Our target is the Activator of Hsp90 ATPase homologue 1/2-like C-terminal domain-containing protein from Saccharospirillum.

Target sequence: MVTLFHQVDIDAPAARIWEQLTTRTGLQSWWSGTVSIAGGDSWRFTSSDLEAPITVRVVEEEPDLRLEWLCVQGAPDWENTLILWTLKRAKQGFSVCLEHRDWRLDEASLAAENTRWGERLIKLRANCHHNDELPHNDDDLSVWT

Starting minibinder: MFEELKKEVEELIEKVRKGEIPKEDRFYEHYKLRKKFKKLAKSPEEKAELEIQMEILKEEIWKILNQ

Modelled complex:
Amino acid sequence: MVTLFHQVDIDAPAARIWEQLTTRTGLQSWWSGTVSIAGGDSWRFTSSDLEAPITVRVVEEEPDLRLEWLCVQGAPDWENTLILWTLKRAKQGFSVCLEHRDWRLDEASLAAENTRWGERLIKLRANCHHNDELPHNDDDLSVWT
Amino acid sequence: MFEELKKEVEELIEKVRKGEIPKEDRFYEHYKLRKKFKKLAKSPEEKAELEIQMEILKEEIWKILNQ
Repeated sequence: MVTLFHQVDIDAPAARIWEQLTTRTGLQSWWSGTVSIAGGDSWRFTSSDLEAPITVRVVEEEPDLRLEWLCVQGAPDWENTLILWTLKRAKQGFSVCLEHRDWRLDEASLAAENTRWGERLIKLRANCHHNDELPHNDDDLSVWT
Repeated sequence: MFEELKKEVEELIEKVRKGEIPKEDRFYEHYKLRKKFKKLAKSPEEKAELEIQMEILKEEIWKILNQ
């Protein structure tokens, strides 16, 4: 099984980075498609870059430190893969690490997805660096219609 | 902790093999079991054993799904 590894350094408080990974509004701010709540512990992501929407379930959450998403439904290659987020203190702000584990494809077959994760992390960083105006209320409770 | 962990891993593998766990929950049950024992693992040896048992469980679930 293959793991994709990505890392960006983000000069922002851990709480700001964490909010962008754990709220619908935060996720929506850097995700290129639509983000919706798919249950109490689940997110649904759509994008033109995906063959089908994906649903992830949160299986581990250590605030400001570690977040794990299990892909439970969606594009065939994403099902049963694990997305792991880790925050580690850096000299300025945090090193934000992503591992997308348990791919049943070889690395050559994952080249496009590897590029897309790099792009997503760069967008996450940009939003953390100059997005001081995130909605700060109950968007993580929004009803998907 | 070791014997209890191994027992629960074997029980979950058997439930998956018997079709007693819905397809969409099989890997979720794996991570739920990991979360339970992660709270109980105190020593480096217990943490290492937890990792070994979680890899065994993941591999067996995957084998069953590919039959």

Every structure and binding outcome here is a computational prediction, with no assay behind it.

We begin with L40K, in the binder's second helix. Here's the takeaway: predicted binding deteriorates sharply. L40 has no stable contact with the target, yet with lysine there the binder cannot be placed reliably. Contacts don't explain this, though the leucine may support the binder's own fold. We keep the starting design.

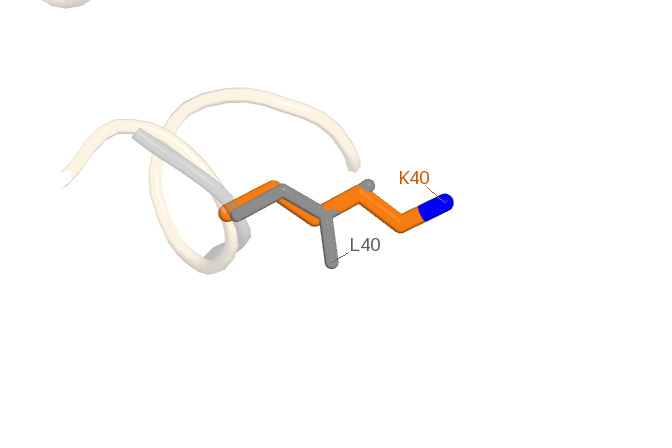
L40K is laid onto the earlier pose, with the old side chain gray and the new one orange; target residues, blue in these close-ups, are too distant to appear. The close-ups each come from a single predicted structure, whose polar contacts are dashed; some don't hold up in repeat predictions, and the text doesn't count them.

Next comes R34N, on the same helix, and its predicted affinity is lower than that of the best design so far. The arginine forms a salt bridge with target E68, while the shorter, neutral asparagine finds no lasting partner. The binder shifts, and although some contacts appear elsewhere, its K38 loses salt bridges to target E60 and E62. Those lost charge pairs may account for the drop, and R34 stays.

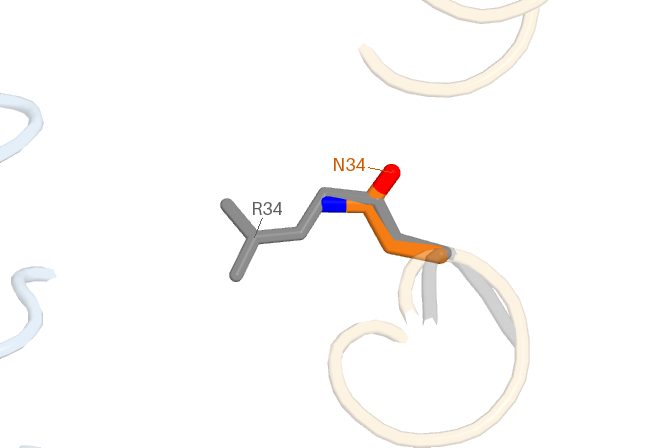
R34N is shown with the old binder laid onto the new pose and no target residue near enough to draw.

Now take Y28E, also in helix 2, which is predicted to underperform the best design so far by a wide margin. The tyrosine rests against R57 and V59 on the target's strands. Glutamate might seem a natural partner for arginine, but no convincing bound arrangement emerges. The ring's broad packing surface probably matters more than an opposite charge, so we retain it.

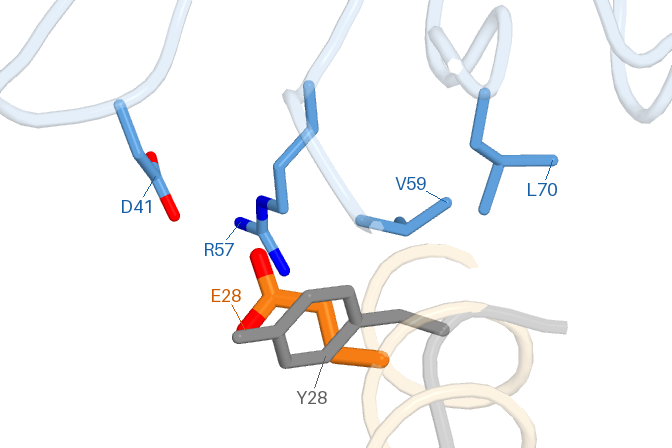
Y28E is laid onto the earlier pose, beside target D41, R57, V59 and L70.

Moving to helix 3, we set K58N against the best design so far: a large predicted advantage to the variant. The lysine's salt bridge with target D102 gives way to a hydrogen bond from asparagine to target N80, and the binder repositions. Its F27 leaves target L70 for V72 and E79, and its H30 settles against target N80. Binder R34 and K38 lose their bridges to target E68 and E60, respectively. The shorter side chain may allow a snugger fit that outweighs these losses. We carry K58N forward.

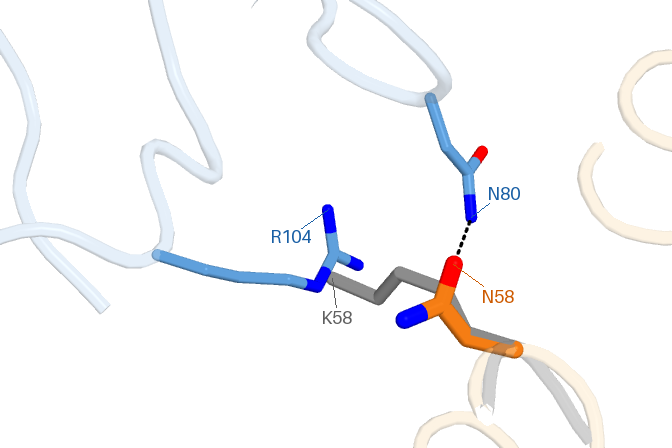
K58N appears with target N80 and R104, the old binder laid onto the new pose.

Let's look at F27H, in helix 2. The predicted call is that it greatly reduces binding. Phenylalanine now lies against target V72, E79 and N80, and with histidine the complex has no well-defined arrangement. A smaller, more polar ring seems a poor match for the valine and the carbon portions of its neighbors. F27 remains.

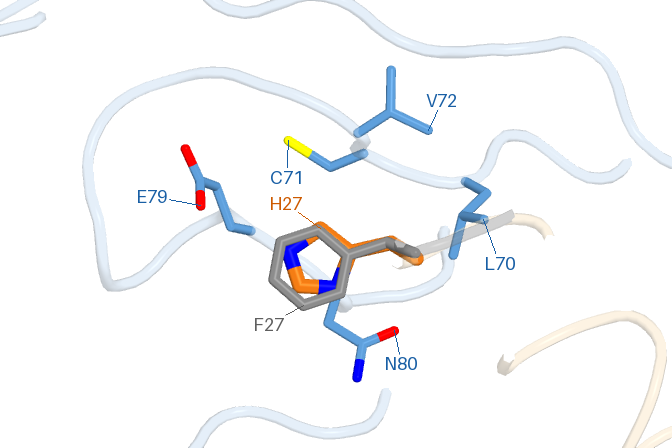
F27H is shown among target L70, C71, V72, E79 and N80.

With H30T, a turn along the helix, the modelled grip on the target loosens greatly. Histidine's packing against target N80 is replaced by a hydrogen bond from threonine, while binder E55 loses its salt bridge to target R104. The new bond apparently cannot make up for the missing ring and charge pair, so we keep H30.

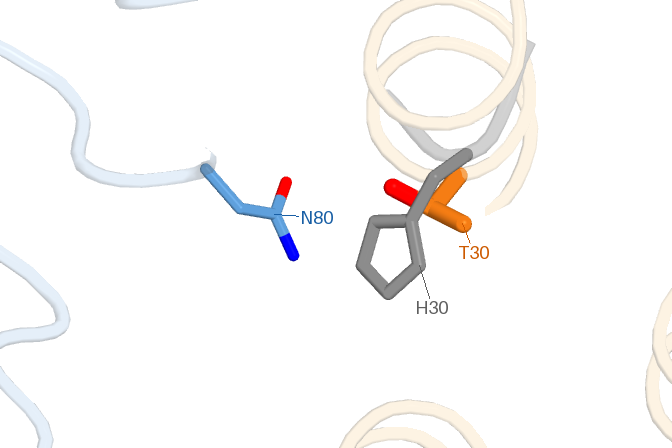
H30T is shown beside target N80.

The next step is E55Q, in helix 3, and the takeaway is that predicted binding deteriorates. Glutamate both leans on target M1 and pairs with target R104, two loop residues. Glutamine is similar in size but neutral, so it forms no salt bridge, and it only grazes M1. Weakening both interactions is the likely cost, and we set it aside.

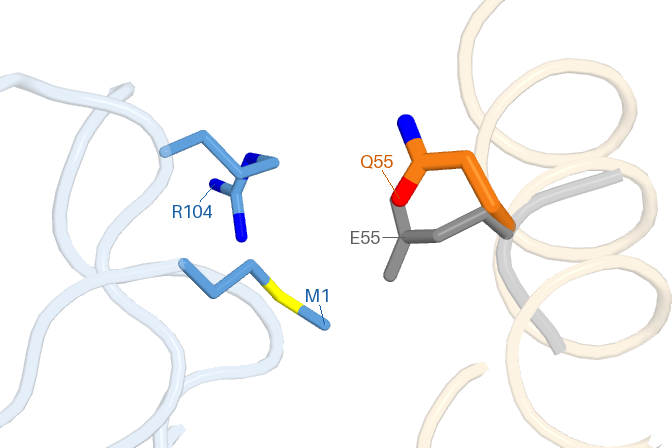
E55Q appears with target M1 and R104.

For E55K, at the same position, computed affinity is far lower than for the best design so far. Lysine holds on to neither target M1 nor R104. It also brings a positive charge toward that arginine, which could explain why it fares worse than glutamine. Again E55 stays.

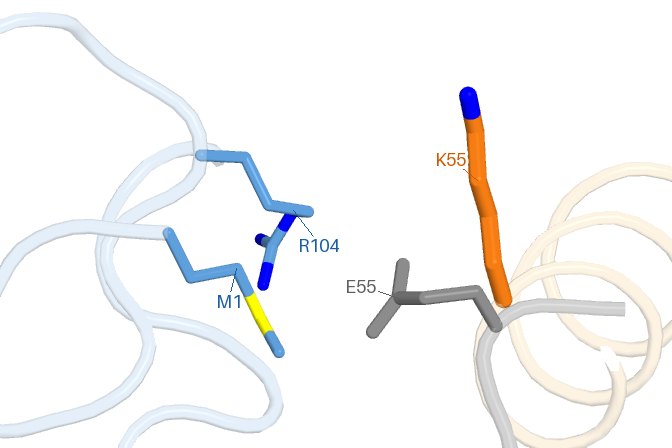
E55K is drawn with target M1 and R104.

Further along helix 3, W62Q is predicted to outperform the best design so far. Tryptophan and glutamine each merely brush target E79, so the contacts offer no explanation. Perhaps a polar side chain suits this lightly engaged position better than a bulky ring with little to cover. W62Q joins K58N.

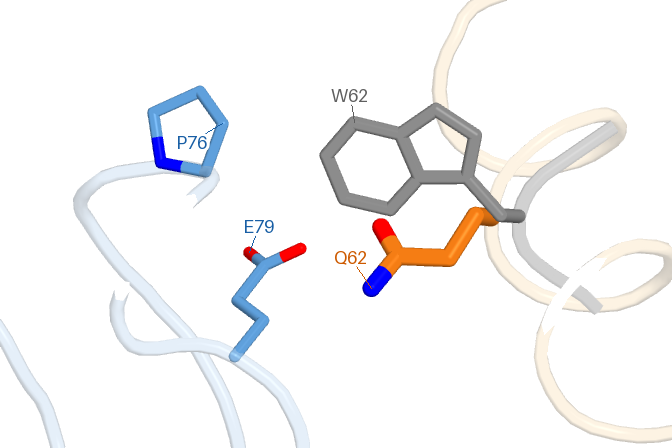
W62Q is shown near target P76 and E79.

Now compare N58L with the best design so far: the predicted advantage goes to the existing design. Leucine sits against target N80 and R104, but it cannot make asparagine's hydrogen bond to N80. Since the long, charged lysine also does worse than asparagine, this site seems to prefer a compact polar group. We keep N58.

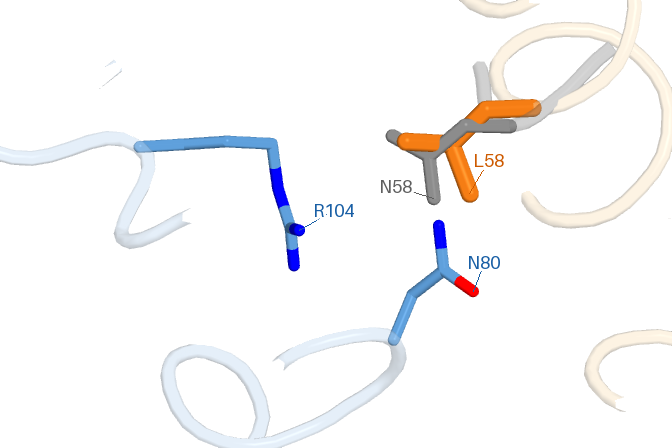
N58L appears with target N80 and R104.

Let's turn to L65P, near the end of helix 3, where the prediction is essentially no change in binding. Leucine only skims target E79, and proline makes no persistent contact. Proline usually disrupts helices, but this close to the terminus there may be little to disturb. The substitution is not carried forward.

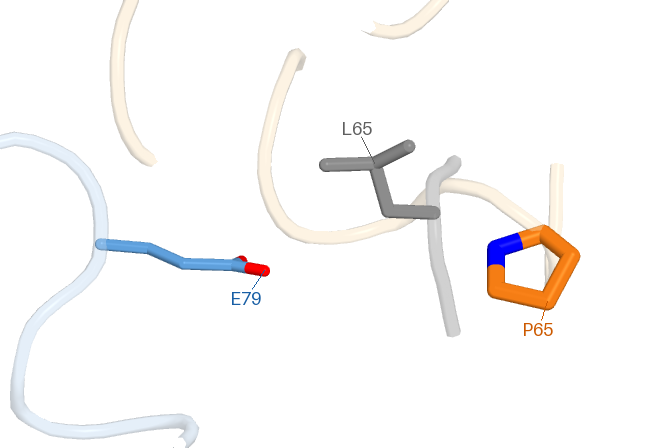
L65P is shown near target E79.

With D25Q, back in helix 2, the predicted grip loosens drastically. Aspartate forms a salt bridge with target R57, and with neutral glutamine the binder finds no dependable position. That suggests this charge pair is an anchor, and D25 stays.

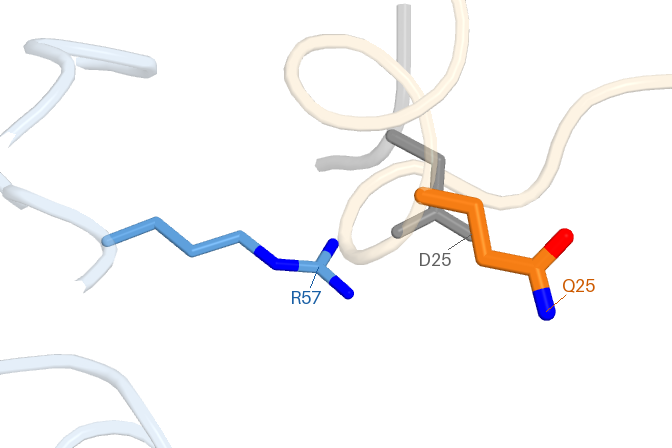
D25Q is laid onto the earlier pose, next to target R57.

Here's the takeaway for N66H, at the tip of helix 3: predicted binding improves. Asparagine has no regular partner on the target, whereas histidine makes a hydrogen bond to E79 in a target loop. Its slightly greater reach plausibly brings a donor within range of the glutamate. We add N66H to K58N and W62Q.

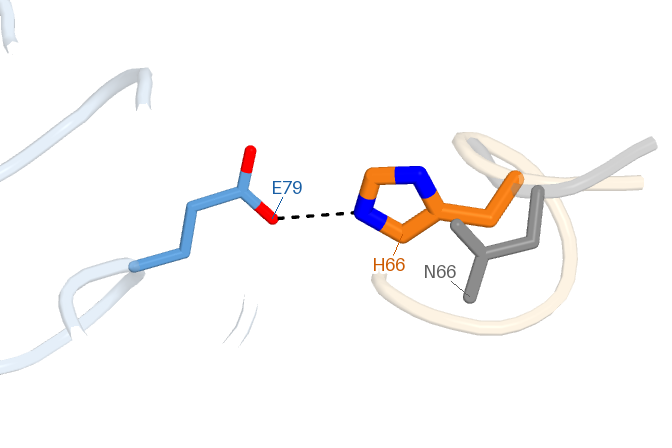
N66H is shown with target E79.

We return to the middle of that helix with E55L, whose predicted affinity is similar to that of the best design so far. Leucine gives up the salt bridge but nestles against both target M1 and R104. Elsewhere, binder Y28 gains packing with target L70, binder N58 does so with target R104, and binder Q62 hydrogen-bonds to the backbone of target P76. So a negative charge seems dispensable if other contacts replace it, something neither glutamine nor lysine achieves in the earlier design. With no net gain, we keep E55.

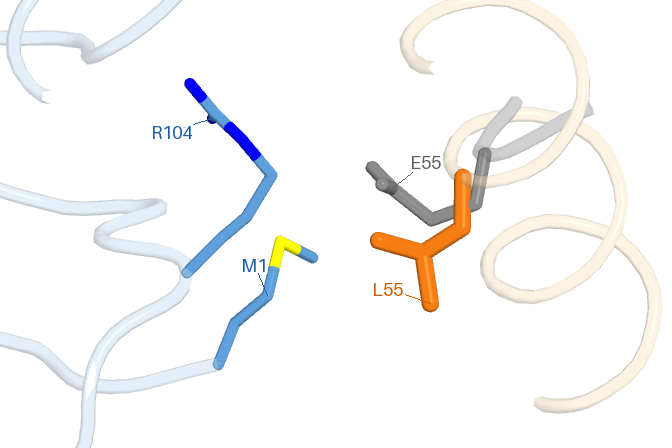
E55L appears beside target M1 and R104.

In helix 2, Y28Q is predicted to fall far short of the best design so far. The tyrosine's packing against target R57 and V59 is removed, and no trustworthy placement remains. Neutral glutamine fails as glutamate does, which points to the missing ring as the shared cause. Y28 is retained.

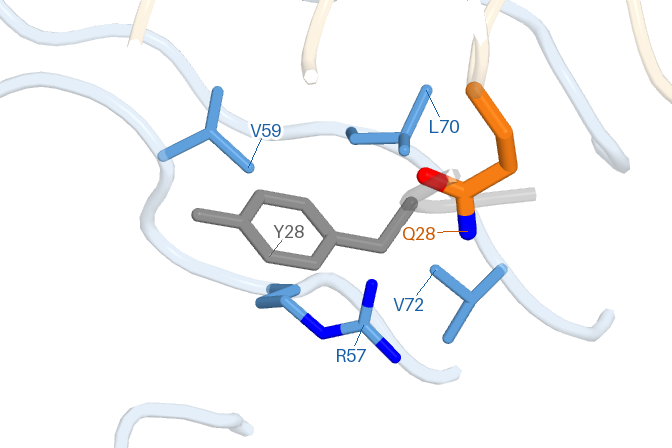
Y28Q is shown with target R57, V59, L70 and V72.

Set K35L, also in helix 2, against the best design so far, and the predicted advantage lies heavily with the existing design. Lysine forms a salt bridge with target E60, which leucine cannot do, and the binding mode becomes uncertain. This acidic spot appears to need a positive partner, so K35 stays.

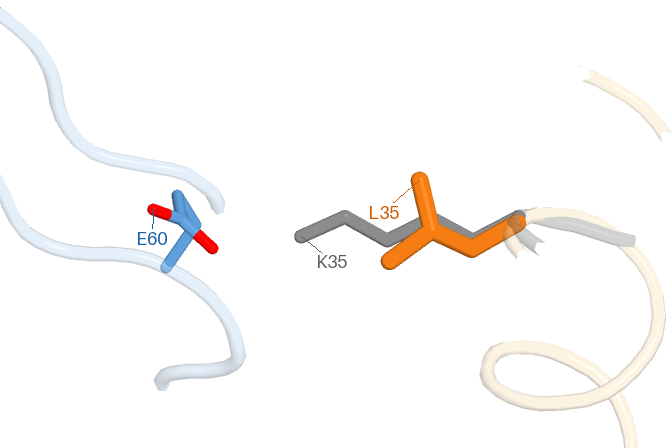
K35L is laid onto the earlier pose, beside target E60.

The best design overall is therefore K58N/W62Q/N66H. It is predicted to bind far better than the start, and its interface is modelled with confidence.

Final sequence: MFEELKKEVEELIEKVRKGEIPKEDRFYEHYKLRKKFKKLAKSPEEKAELEIQMEILNEEIQKILHQ

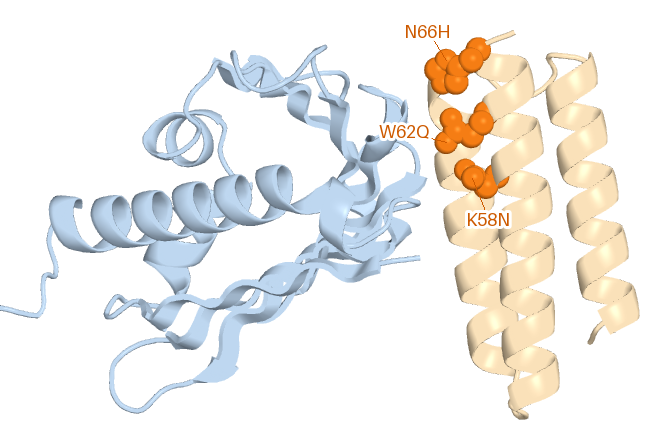
The whole final complex shows the target in pale blue and the binder in pale orange, with side chains that differ from the start as orange spheres.

So what does this target want from a binder? The predictions favor a second helix that lays rings across the target's strands: F27 on target V72, E79 and N80, Y28 on target R57 and V59, and H30 on target N80. Binder Y31, never substituted here, covers target V59, L70 and L82 and hydrogen-bonds to E68. Complementary charges flank these rings, with binder D25 meeting target R57, binder K35 meeting target E60, and binder R34 now meeting target D102.

On helix 3, the predictions favor a short hydrogen-bonding asparagine at 58 for target N80, histidine at 66 for target E79, and glutamine over tryptophan at 62. Position 55 does best when it engages target M1 and R104, as glutamate and leucine both do. The changes to avoid are swapping the helix 2 rings for smaller polar groups, removing the charge at binder position 25, 34 or 35, and putting lysine at 55 or at 40, where the leucine seems to matter even without a steady hold on the target.